Side-chain changes in a nanobody against a DUF4326 domain-containing protein

The target was a DUF4326 domain-containing protein from Actinomycetes, or possibly one domain of it: MPHRVRVEGDRYHGHVPEGAIYVGRAAPGLKRSPYANPHAVDKACRACGGKVHDRAEMMELYRLHLRDHPDLVAAARRELAGHDLACWCRPDQPCHADVLLDVAAGKGP

The starting nanobody, numbered sequentially like the target, was: QVQLQESGGGLVQAGGSLRLSCTTSGFTSDIYTSSWFRQAPGEEREFVGAIDGFFGDTDYADSVKGRFTISRDNAKNTFYLQMNSLKTEDTAVYYCAKSESLLTTRREEGYDYWGQGTQVTVSS

Predicted structure:
């Protein structure tokens, strides 16, 4: 069963585990993903006029983002299904990759 | 049914410019990755460049970087290869390709749909 994995290394030398697909924002050596979360958590969110979101709010905003982009959802089901998804979030924190795993399995957003 | 058709190939002098077009049909979305490849006689098909459909981010082979530019016009279902400062070694059949992936790749196996090719000949 696919699961979320963390990018290995530090922020300047990140490595995506073999077989996983990177779904994060641009970082040195990592091209921004079309699946990246446009919403910030625990800091000013530019997409929301500078509002600061807690993680639960960010997760719901990401679900709404996907609802507004049905072609992105269709693509996620085709190309993310069956793959682990890599992001920078700590394993004990919910992140947008958890939503993408559900979507790629045919659930939600 | 998906179709891709290249146009704009021809004969051009070294140092000159040429713009290739790839007209597409049958795709359900604008967000898919588009690419150009080329094949010189006796050589394997090689990557020229790609543009992702979501952000328009580009990737180019080192041999063409700075001289070639990929762009798109979603209203016309067309993407382009602008080739400047052409060299005789750019002589090849040029192919456009698309995948149903949002992720770019330099490998031809990552593209599902291909045009028939257009000849570009650069004379000295």
């Amino acid at each position: 069963m696919p699961h979320r994995v963390r990018v290995e290394g530090d922020r300047y030398h990140g490595h995506v585990p073999e077989g996983a697909i990177y779904v994060g924002r641009a970082a040195p050596g990592l091209k921004r993903s079309p699946y990246a979360n446009p919403h910030a958590v625990d800091k000013a969110c530019r997409a929301c006029g500078g509002k600061v979101h807690d993680r639960a709010e960010m997760m719901e905003l990401y679900r709404l983002h996907l609802r507004d982009h049905p072609d992105l959802v269709a693509a996620a089901r085709r190309e993310l299904a069956g793959h682990d998804l890599a992001c920078w979030c700590r394993p004990d924190q919910p992140c947008h990759a958890d939503v993408l795993l559900d979507v790629a399995a045919g659930k939600g957003p | 049914q998906v179709q891709l058709q290249e146009s704009g190939g021809g004969l051009v002098q070294a140092g000159g410019s040429l713009r290739l077009s790839c007209t597409t049909s049958g795709f359900t979305s604008d967000i898919y990755t588009s690419s150009w490849f080329r094949q010189a006689p006796g050589e394997e098909r090689e990557f020229v460049g790609a543009i992702d459909g979501f952000f328009g981010d580009t990737d180019y082979a080192d041999s063409v970087k700075g001289r070639f530019t990929i762009s798109r016009d979603n209203a016309k279902n067309t993407f382009y290869l602008q080739m400047n400062s052409l060299k005789t070694e750019d002589t090849a059949v040029y192919y456009c390709a698309k995948s149903e992936s949002l992720l770019t790749t330099r490998r031809e196996e990552g593209y599902d749909y291909w045009g028939q090719g257009t000849q570009v000949t650069v004379s000295s």

Every structure and effect on binding described here was computed rather than measured, and is at best a plausible estimate.

The first candidate changed leucine 102 to phenylalanine and leucine 103 to threonine in CDR3, the binder's third binding loop. Leu102 had rested against the target's Pro34, Tyr35 and Ala75 and made a backbone hydrogen bond to Glu79, while Leu103 had touched the target's Ile21 and Glu79. With this pair, the binder ended up with worse predicted binding than the starting design, which remained the running best. The candidate could not be placed reliably on the target, and this comparison could not separate the two changes.

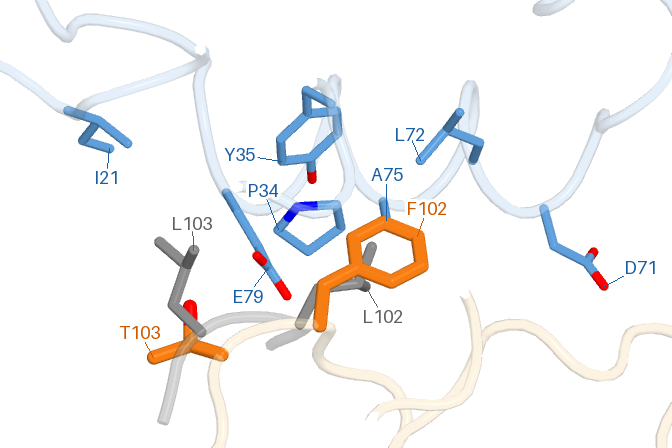
Leucine 102 to phenylalanine and leucine 103 to threonine, with old side chains gray, new ones orange, and target residues including Ile21, Pro34, Tyr35 and Glu79 blue. Throughout, dashed lines are the polar contacts of just the one model drawn; only those that persist from model to model count as bonds in the text.

The next candidate changed only leucine 102 to phenylalanine, where the binder met the target's loop residues Pro34 and Tyr35 and its helical Ala75. When this change was made, predicted binding went down. No trustworthy arrangement of the complex emerged. Both side chains are hydrophobic, so shape was the likelier problem: a rigid ring may not have fitted the space that leucine occupied.

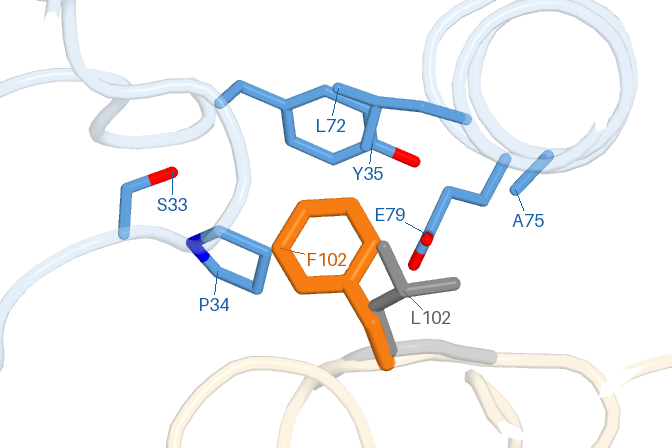
Leucine 102 to phenylalanine, laid onto the earlier design's pose near the target's Pro34, Tyr35, Ala75 and Glu79.

In the binder's CDR2, changing phenylalanine 55 to valine replaced a ring that lay against the target's Arg32 and Pro34. Modelled binding was down against the running best. The new contacts were uncertain, but valine was probably too short to cover the same stretch of target loop.

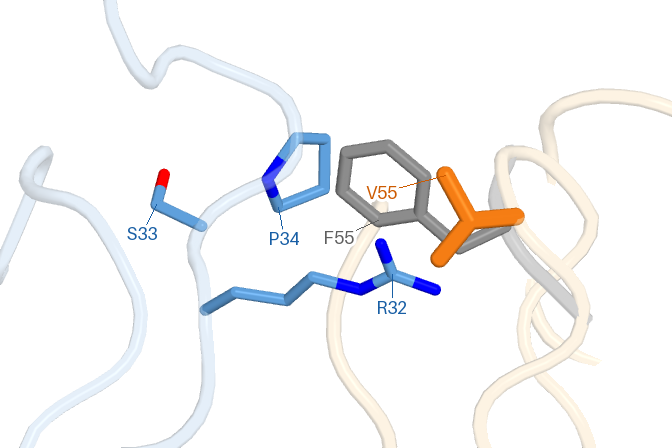
Phenylalanine 55 to valine, overlaid on the earlier design's pose beside the target's Arg32, Ser33 and Pro34.

Also in CDR2, aspartate 57 to tyrosine replaced a residue that touched the target's Lys31 and formed a salt bridge with its Arg32. As for this change, the binder was predicted to bind worse. Its position on the target was left unresolved. Tyrosine has no negative charge to offer these basic residues, which may explain the loss.

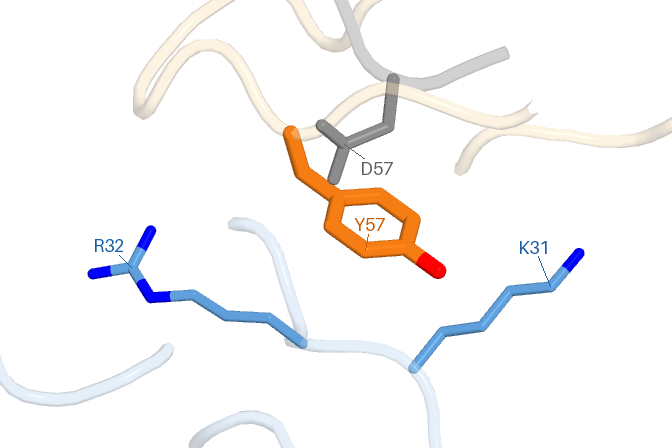
Aspartate 57 to tyrosine, with the target's Lys31 and Arg32.

Another candidate combined serine 29 to threonine in CDR1 with aspartate 57 to phenylalanine. Ser29 had hydrogen-bonded to the target's Asp71, and Asp57 had met the target's Lys31 and Arg32. When both changes were made, computed binding fell, and there was no dependable picture of the complex. Removing the charge at position 57 was again a plausible cause, though either change could have contributed.

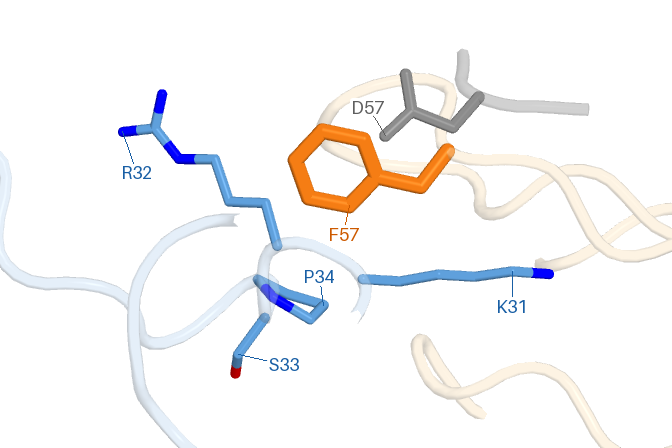
Aspartate 57 to phenylalanine, beside the target loop from Lys31 to Pro34.

Leucine 103 to threonine was then tried alone, at the binder position touching the target's Ile21 and Glu79. Predicted binding was lower than for the running best. The candidate found no clear seat on the target. A shorter, more polar side chain presumably made a poorer partner for the hydrophobic Ile21.

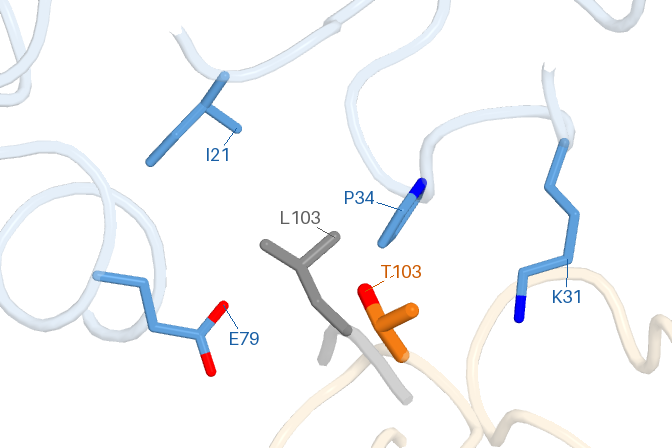
Leucine 103 to threonine, with the target's Ile21, Lys31, Pro34 and Glu79.

Serine 29 to threonine was also tried alone, altering the binder residue that hydrogen-bonded to Asp71 on a target helix. With this change, the binder ended up with weaker modelled binding. Its placement was too doubtful to read contacts from. Threonine keeps the hydroxyl, so its extra methyl group may have crowded the site or turned that hydroxyl away.

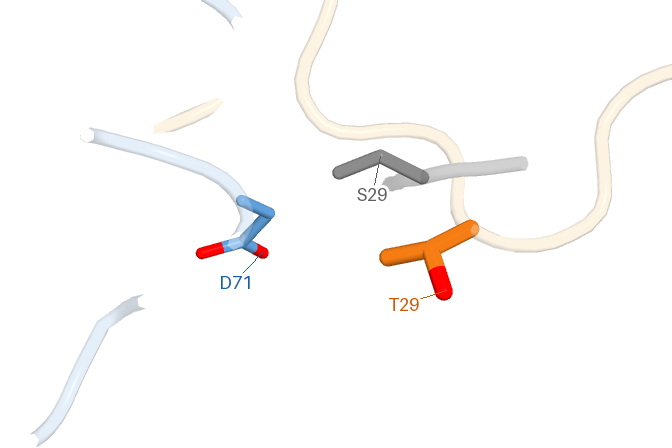
Serine 29 to threonine, next to the target's Asp71.

The next candidate changed leucine 103 to histidine, where the binder's CDR3 leaned on the target's Ile21 and Glu79. When histidine went in, expected binding went down. The prediction did not settle on a bound arrangement. Like threonine, histidine is more polar than leucine and may have been harder to bury there.

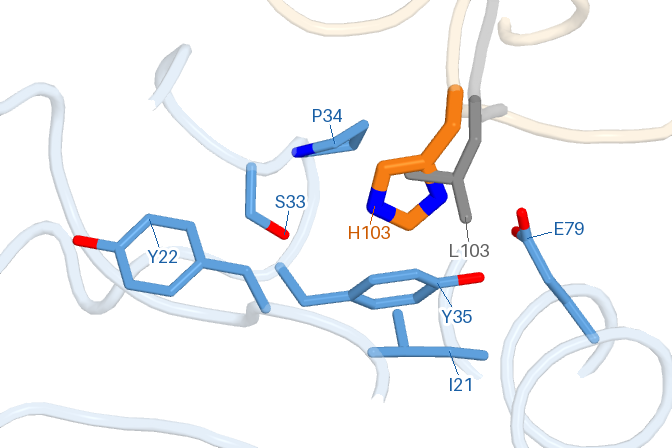
Leucine 103 to histidine, among target residues including Ile21, Pro34, Tyr35 and Glu79.

Changing threonine 104 to valine put a methyl in place of the hydroxyl on a CDR3 residue that hydrogen-bonded to the target's Lys31. Predicted binding was roughly flat against the running best, and the change was not kept. Val104 made no lasting contact with the target. The binder's Asp52 lost its salt bridge to Lys31, and its Asp57 no longer lay against that lysine. Meanwhile, the binder's Thr58 gained a backbone hydrogen bond to Lys31 and its Ser29 settled against the target's Asp71, so gains and losses may have balanced.

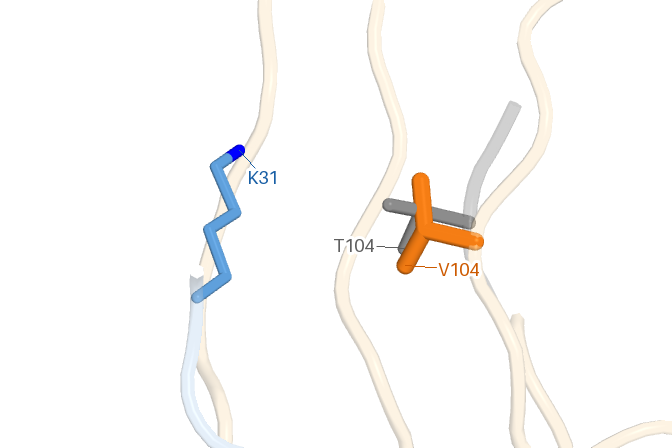
Threonine 104 to valine, with the target's Lys31.

Leucine 102 to phenylalanine was next paired with arginine 106 to proline, both in CDR3. Leu102 had contacted the target's Pro34, Tyr35, Ala75 and Glu79, whereas Arg106 had no consistent partner on the target. As for this pair, the binder was predicted to bind worse, and it could not be positioned with any certainty. The phenylalanine had been unfavorable alone and could account for the result. Proline did not rescue it, but its own effect remained unknown.

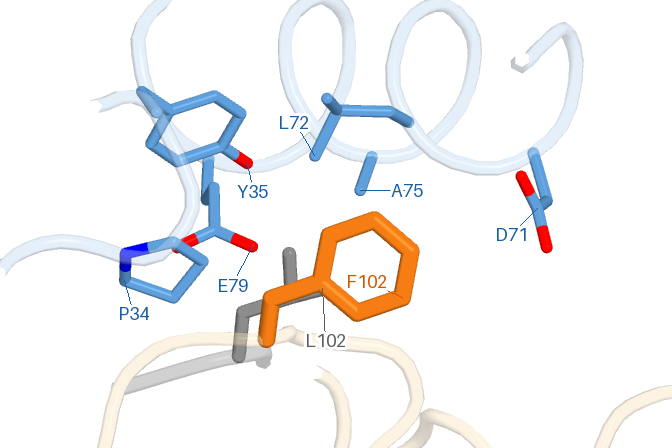
Leucine 102 to phenylalanine, with target residues including Pro34, Tyr35, Ala75 and Glu79.

Still on the starting design, leucine 103 to phenylalanine replaced the side chain touching the target's Ile21 and Glu79. When this change was made, predicted binding rose sharply, and the candidate became the running best. Phe103 kept those partners and also reached the target's Pro34, Tyr35 and Leu80. Elsewhere, the binder's Phe54 shifted from the target's Pro34 to His65 and His69, its Tyr32 lost a hydrogen bond to the target's Arg78, and its Asp52 lost the salt bridge to Lys31. A large nonpolar ring spanning the target's loops and helix apparently outweighed these losses, a reading consistent with the poorer results for threonine and histidine.

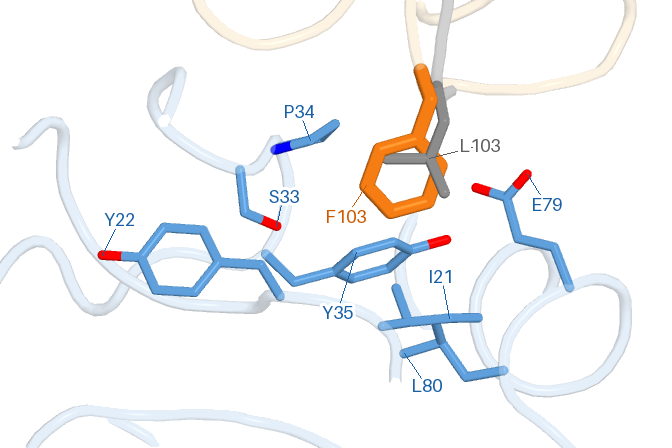
Leucine 103 to phenylalanine, among target residues including Ile21, Pro34, Tyr35, Glu79 and Leu80.

With Phe103 carried forward, the next candidate changed threonine 104 to tyrosine. In the running best, Thr104 only grazed the target's Lys31. Computed binding was about level with that design, so threonine stayed. Tyr104 lay against Lys31, but together with the valine result this suggested that the position tolerated uncharged side chains of quite different sizes.

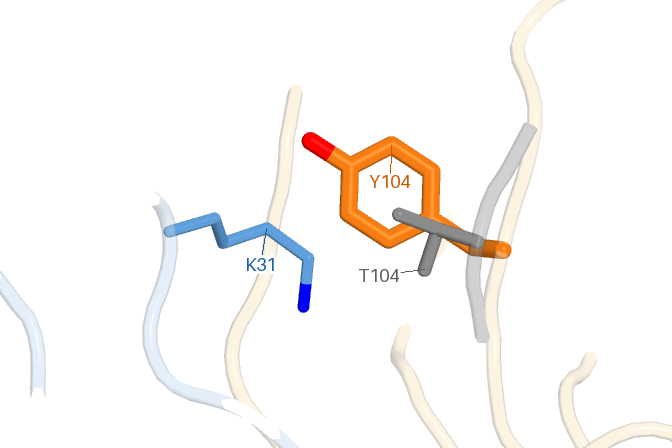
Threonine 104 to tyrosine, beside the target's Lys31.

In CDR2, aspartate 52 to glutamate came together with phenylalanine 54 to glutamine. By now Asp52 had no stable hold on the target, while Phe54 lay against the target's His65, His69 and Leu72. With these changes, the binder ended up with better predicted binding, and both entered the running best. Glu52 and Gln54 each touched the target's Pro34. Gathering CDR2 around that proline may have helped, although neither change could be credited separately.

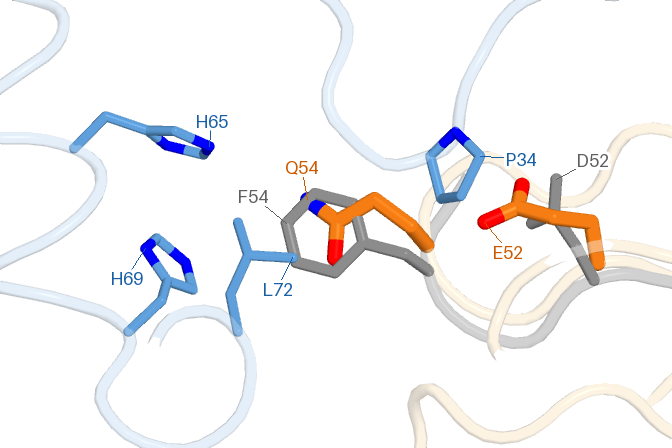
Phenylalanine 54 to glutamine and aspartate 52 to glutamate, with the target's Pro34, His65, His69 and Leu72.

The following candidate changed the binder's new glutamine 54 to isoleucine, at its contact with the target's Pro34. When isoleucine went in, modelled binding went up, making this the running best. Ile54 also rested on Pro34, while the binder's Glu52 lost its contact there. The contacts alone did not explain the gain, but a compact hydrocarbon side chain plausibly suited the proline ring better than a polar amide.

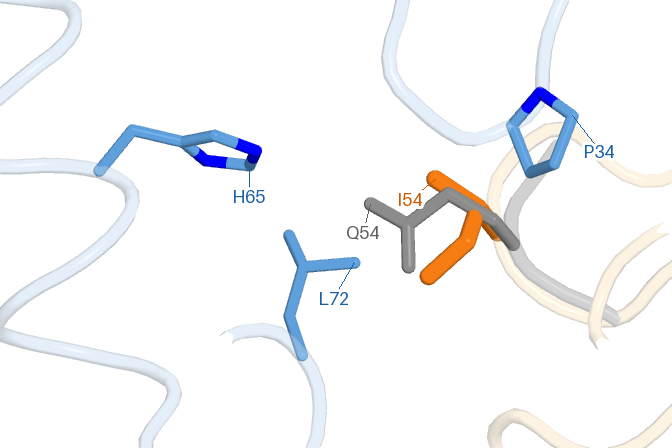
Glutamine 54 to isoleucine, with the target's Pro34, His65 and Leu72.

Next, phenylalanine 55 to asparagine replaced the binder ring that now covered the target's Arg32, Pro34 and Ala36. Predicted binding was far below the running best, so phenylalanine stayed. Asn55 touched and hydrogen-bonded to Arg32 and made hydrogen bonds to the target backbone at Arg32 and Ser33, but it did not reach Pro34 or Ala36. The binder also lost the salt bridge from its Asp57 to Arg32, the contact of its Phe103 with Leu80, and the hydrogen bond from its Thr104 to Lys31. As with valine, the likely cost was the missing broad nonpolar surface, which the new hydrogen bonds apparently could not replace.

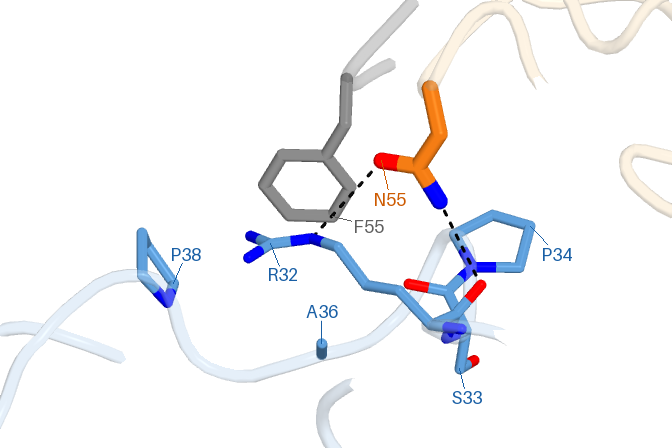
Phenylalanine 55 to asparagine, with the target's Arg32, Ser33, Pro34, Ala36 and Pro38.

Another candidate combined isoleucine 31 to valine in CDR1 with threonine 104 to glutamate in CDR3. Ile31 had touched the target's Asp71, and Thr104 had hydrogen-bonded to the target's Lys31. As for this pair, the binder was predicted to bind far worse, and neither change was kept. Val31 still touched Asp71, and Glu104 formed a salt bridge with Lys31. The binder's Glu52 and Ile54 even gained contacts with the target's Pro34 and Leu72, respectively. These contacts did not explain the drop, and neither change was tried alone.

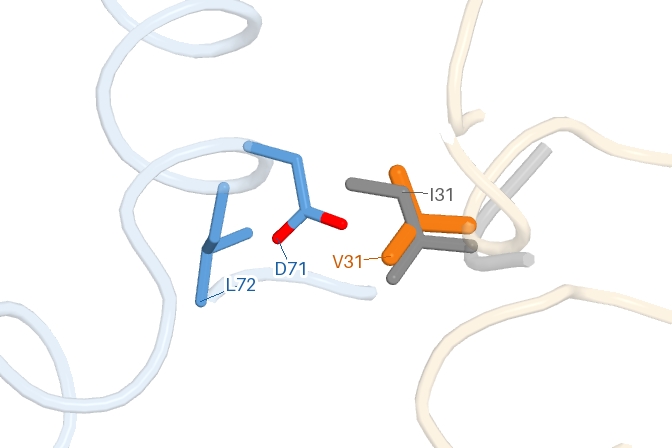
Isoleucine 31 to valine, with the target's Asp71 and Leu72.

The best design overall carried aspartate 52 to glutamate, phenylalanine 54 to isoleucine and leucine 103 to phenylalanine. Its interface was modelled with confidence, and it was predicted to bind far better than the start.

Its sequence was: QVQLQESGGGLVQAGGSLRLSCTTSGFTSDIYTSSWFRQAPGEEREFVGAIEGIFGDTDYADSVKGRFTISRDNAKNTFYLQMNSLKTEDTAVYYCAKSESLFTTRREEGYDYWGQGTQVTVSS

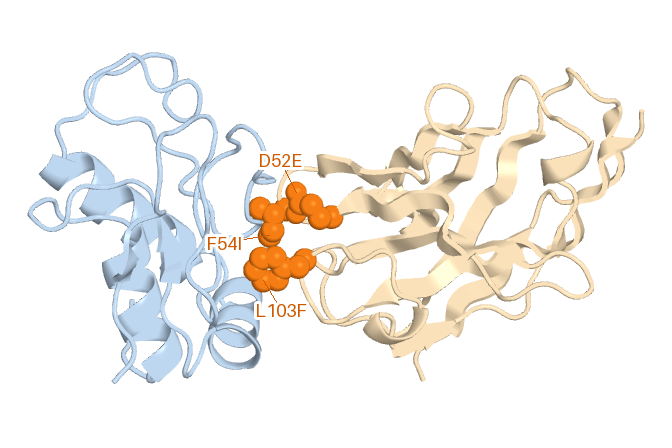
The whole final complex, with the target pale blue, the binder pale orange and the side chains that differ from the start as orange spheres.

Against this target, the predictions favored well-fitted hydrophobic side chains around its Pro34 and Tyr35 and the neighboring helix. In the binder's CDR3, that meant leucine at 102 and phenylalanine at 103, where the ring reached the target's Ile21 and Leu80. In CDR2, it meant isoleucine at 54 and phenylalanine at 55. The separate value of the binder's Glu52 was not established.

Polar contacts surrounded this core in the favored design. The binder's acidic Asp57 and Asp59 paired with the target's Arg32 and Lys31, respectively. Its Ser29 and Ile31 met the target's Asp71, its Ser101 hydrogen-bonded to Glu79, and its Glu100 made a backbone hydrogen bond to Arg78. The binder's Asp30 sat near the like charge of Asp71, a possible liability that went untested.

The predictions argued against phenylalanine at binder position 102, polar residues at 103, smaller side chains at 55, aromatics in place of Asp57, and threonine at 29. Position 104 accepted valine or tyrosine, but glutamate there together with valine at 31 was strongly disfavored. Overall, the predictions favored keeping the nonpolar core closely packed, and a new hydrogen bond or salt bridge was no guarantee of a better design.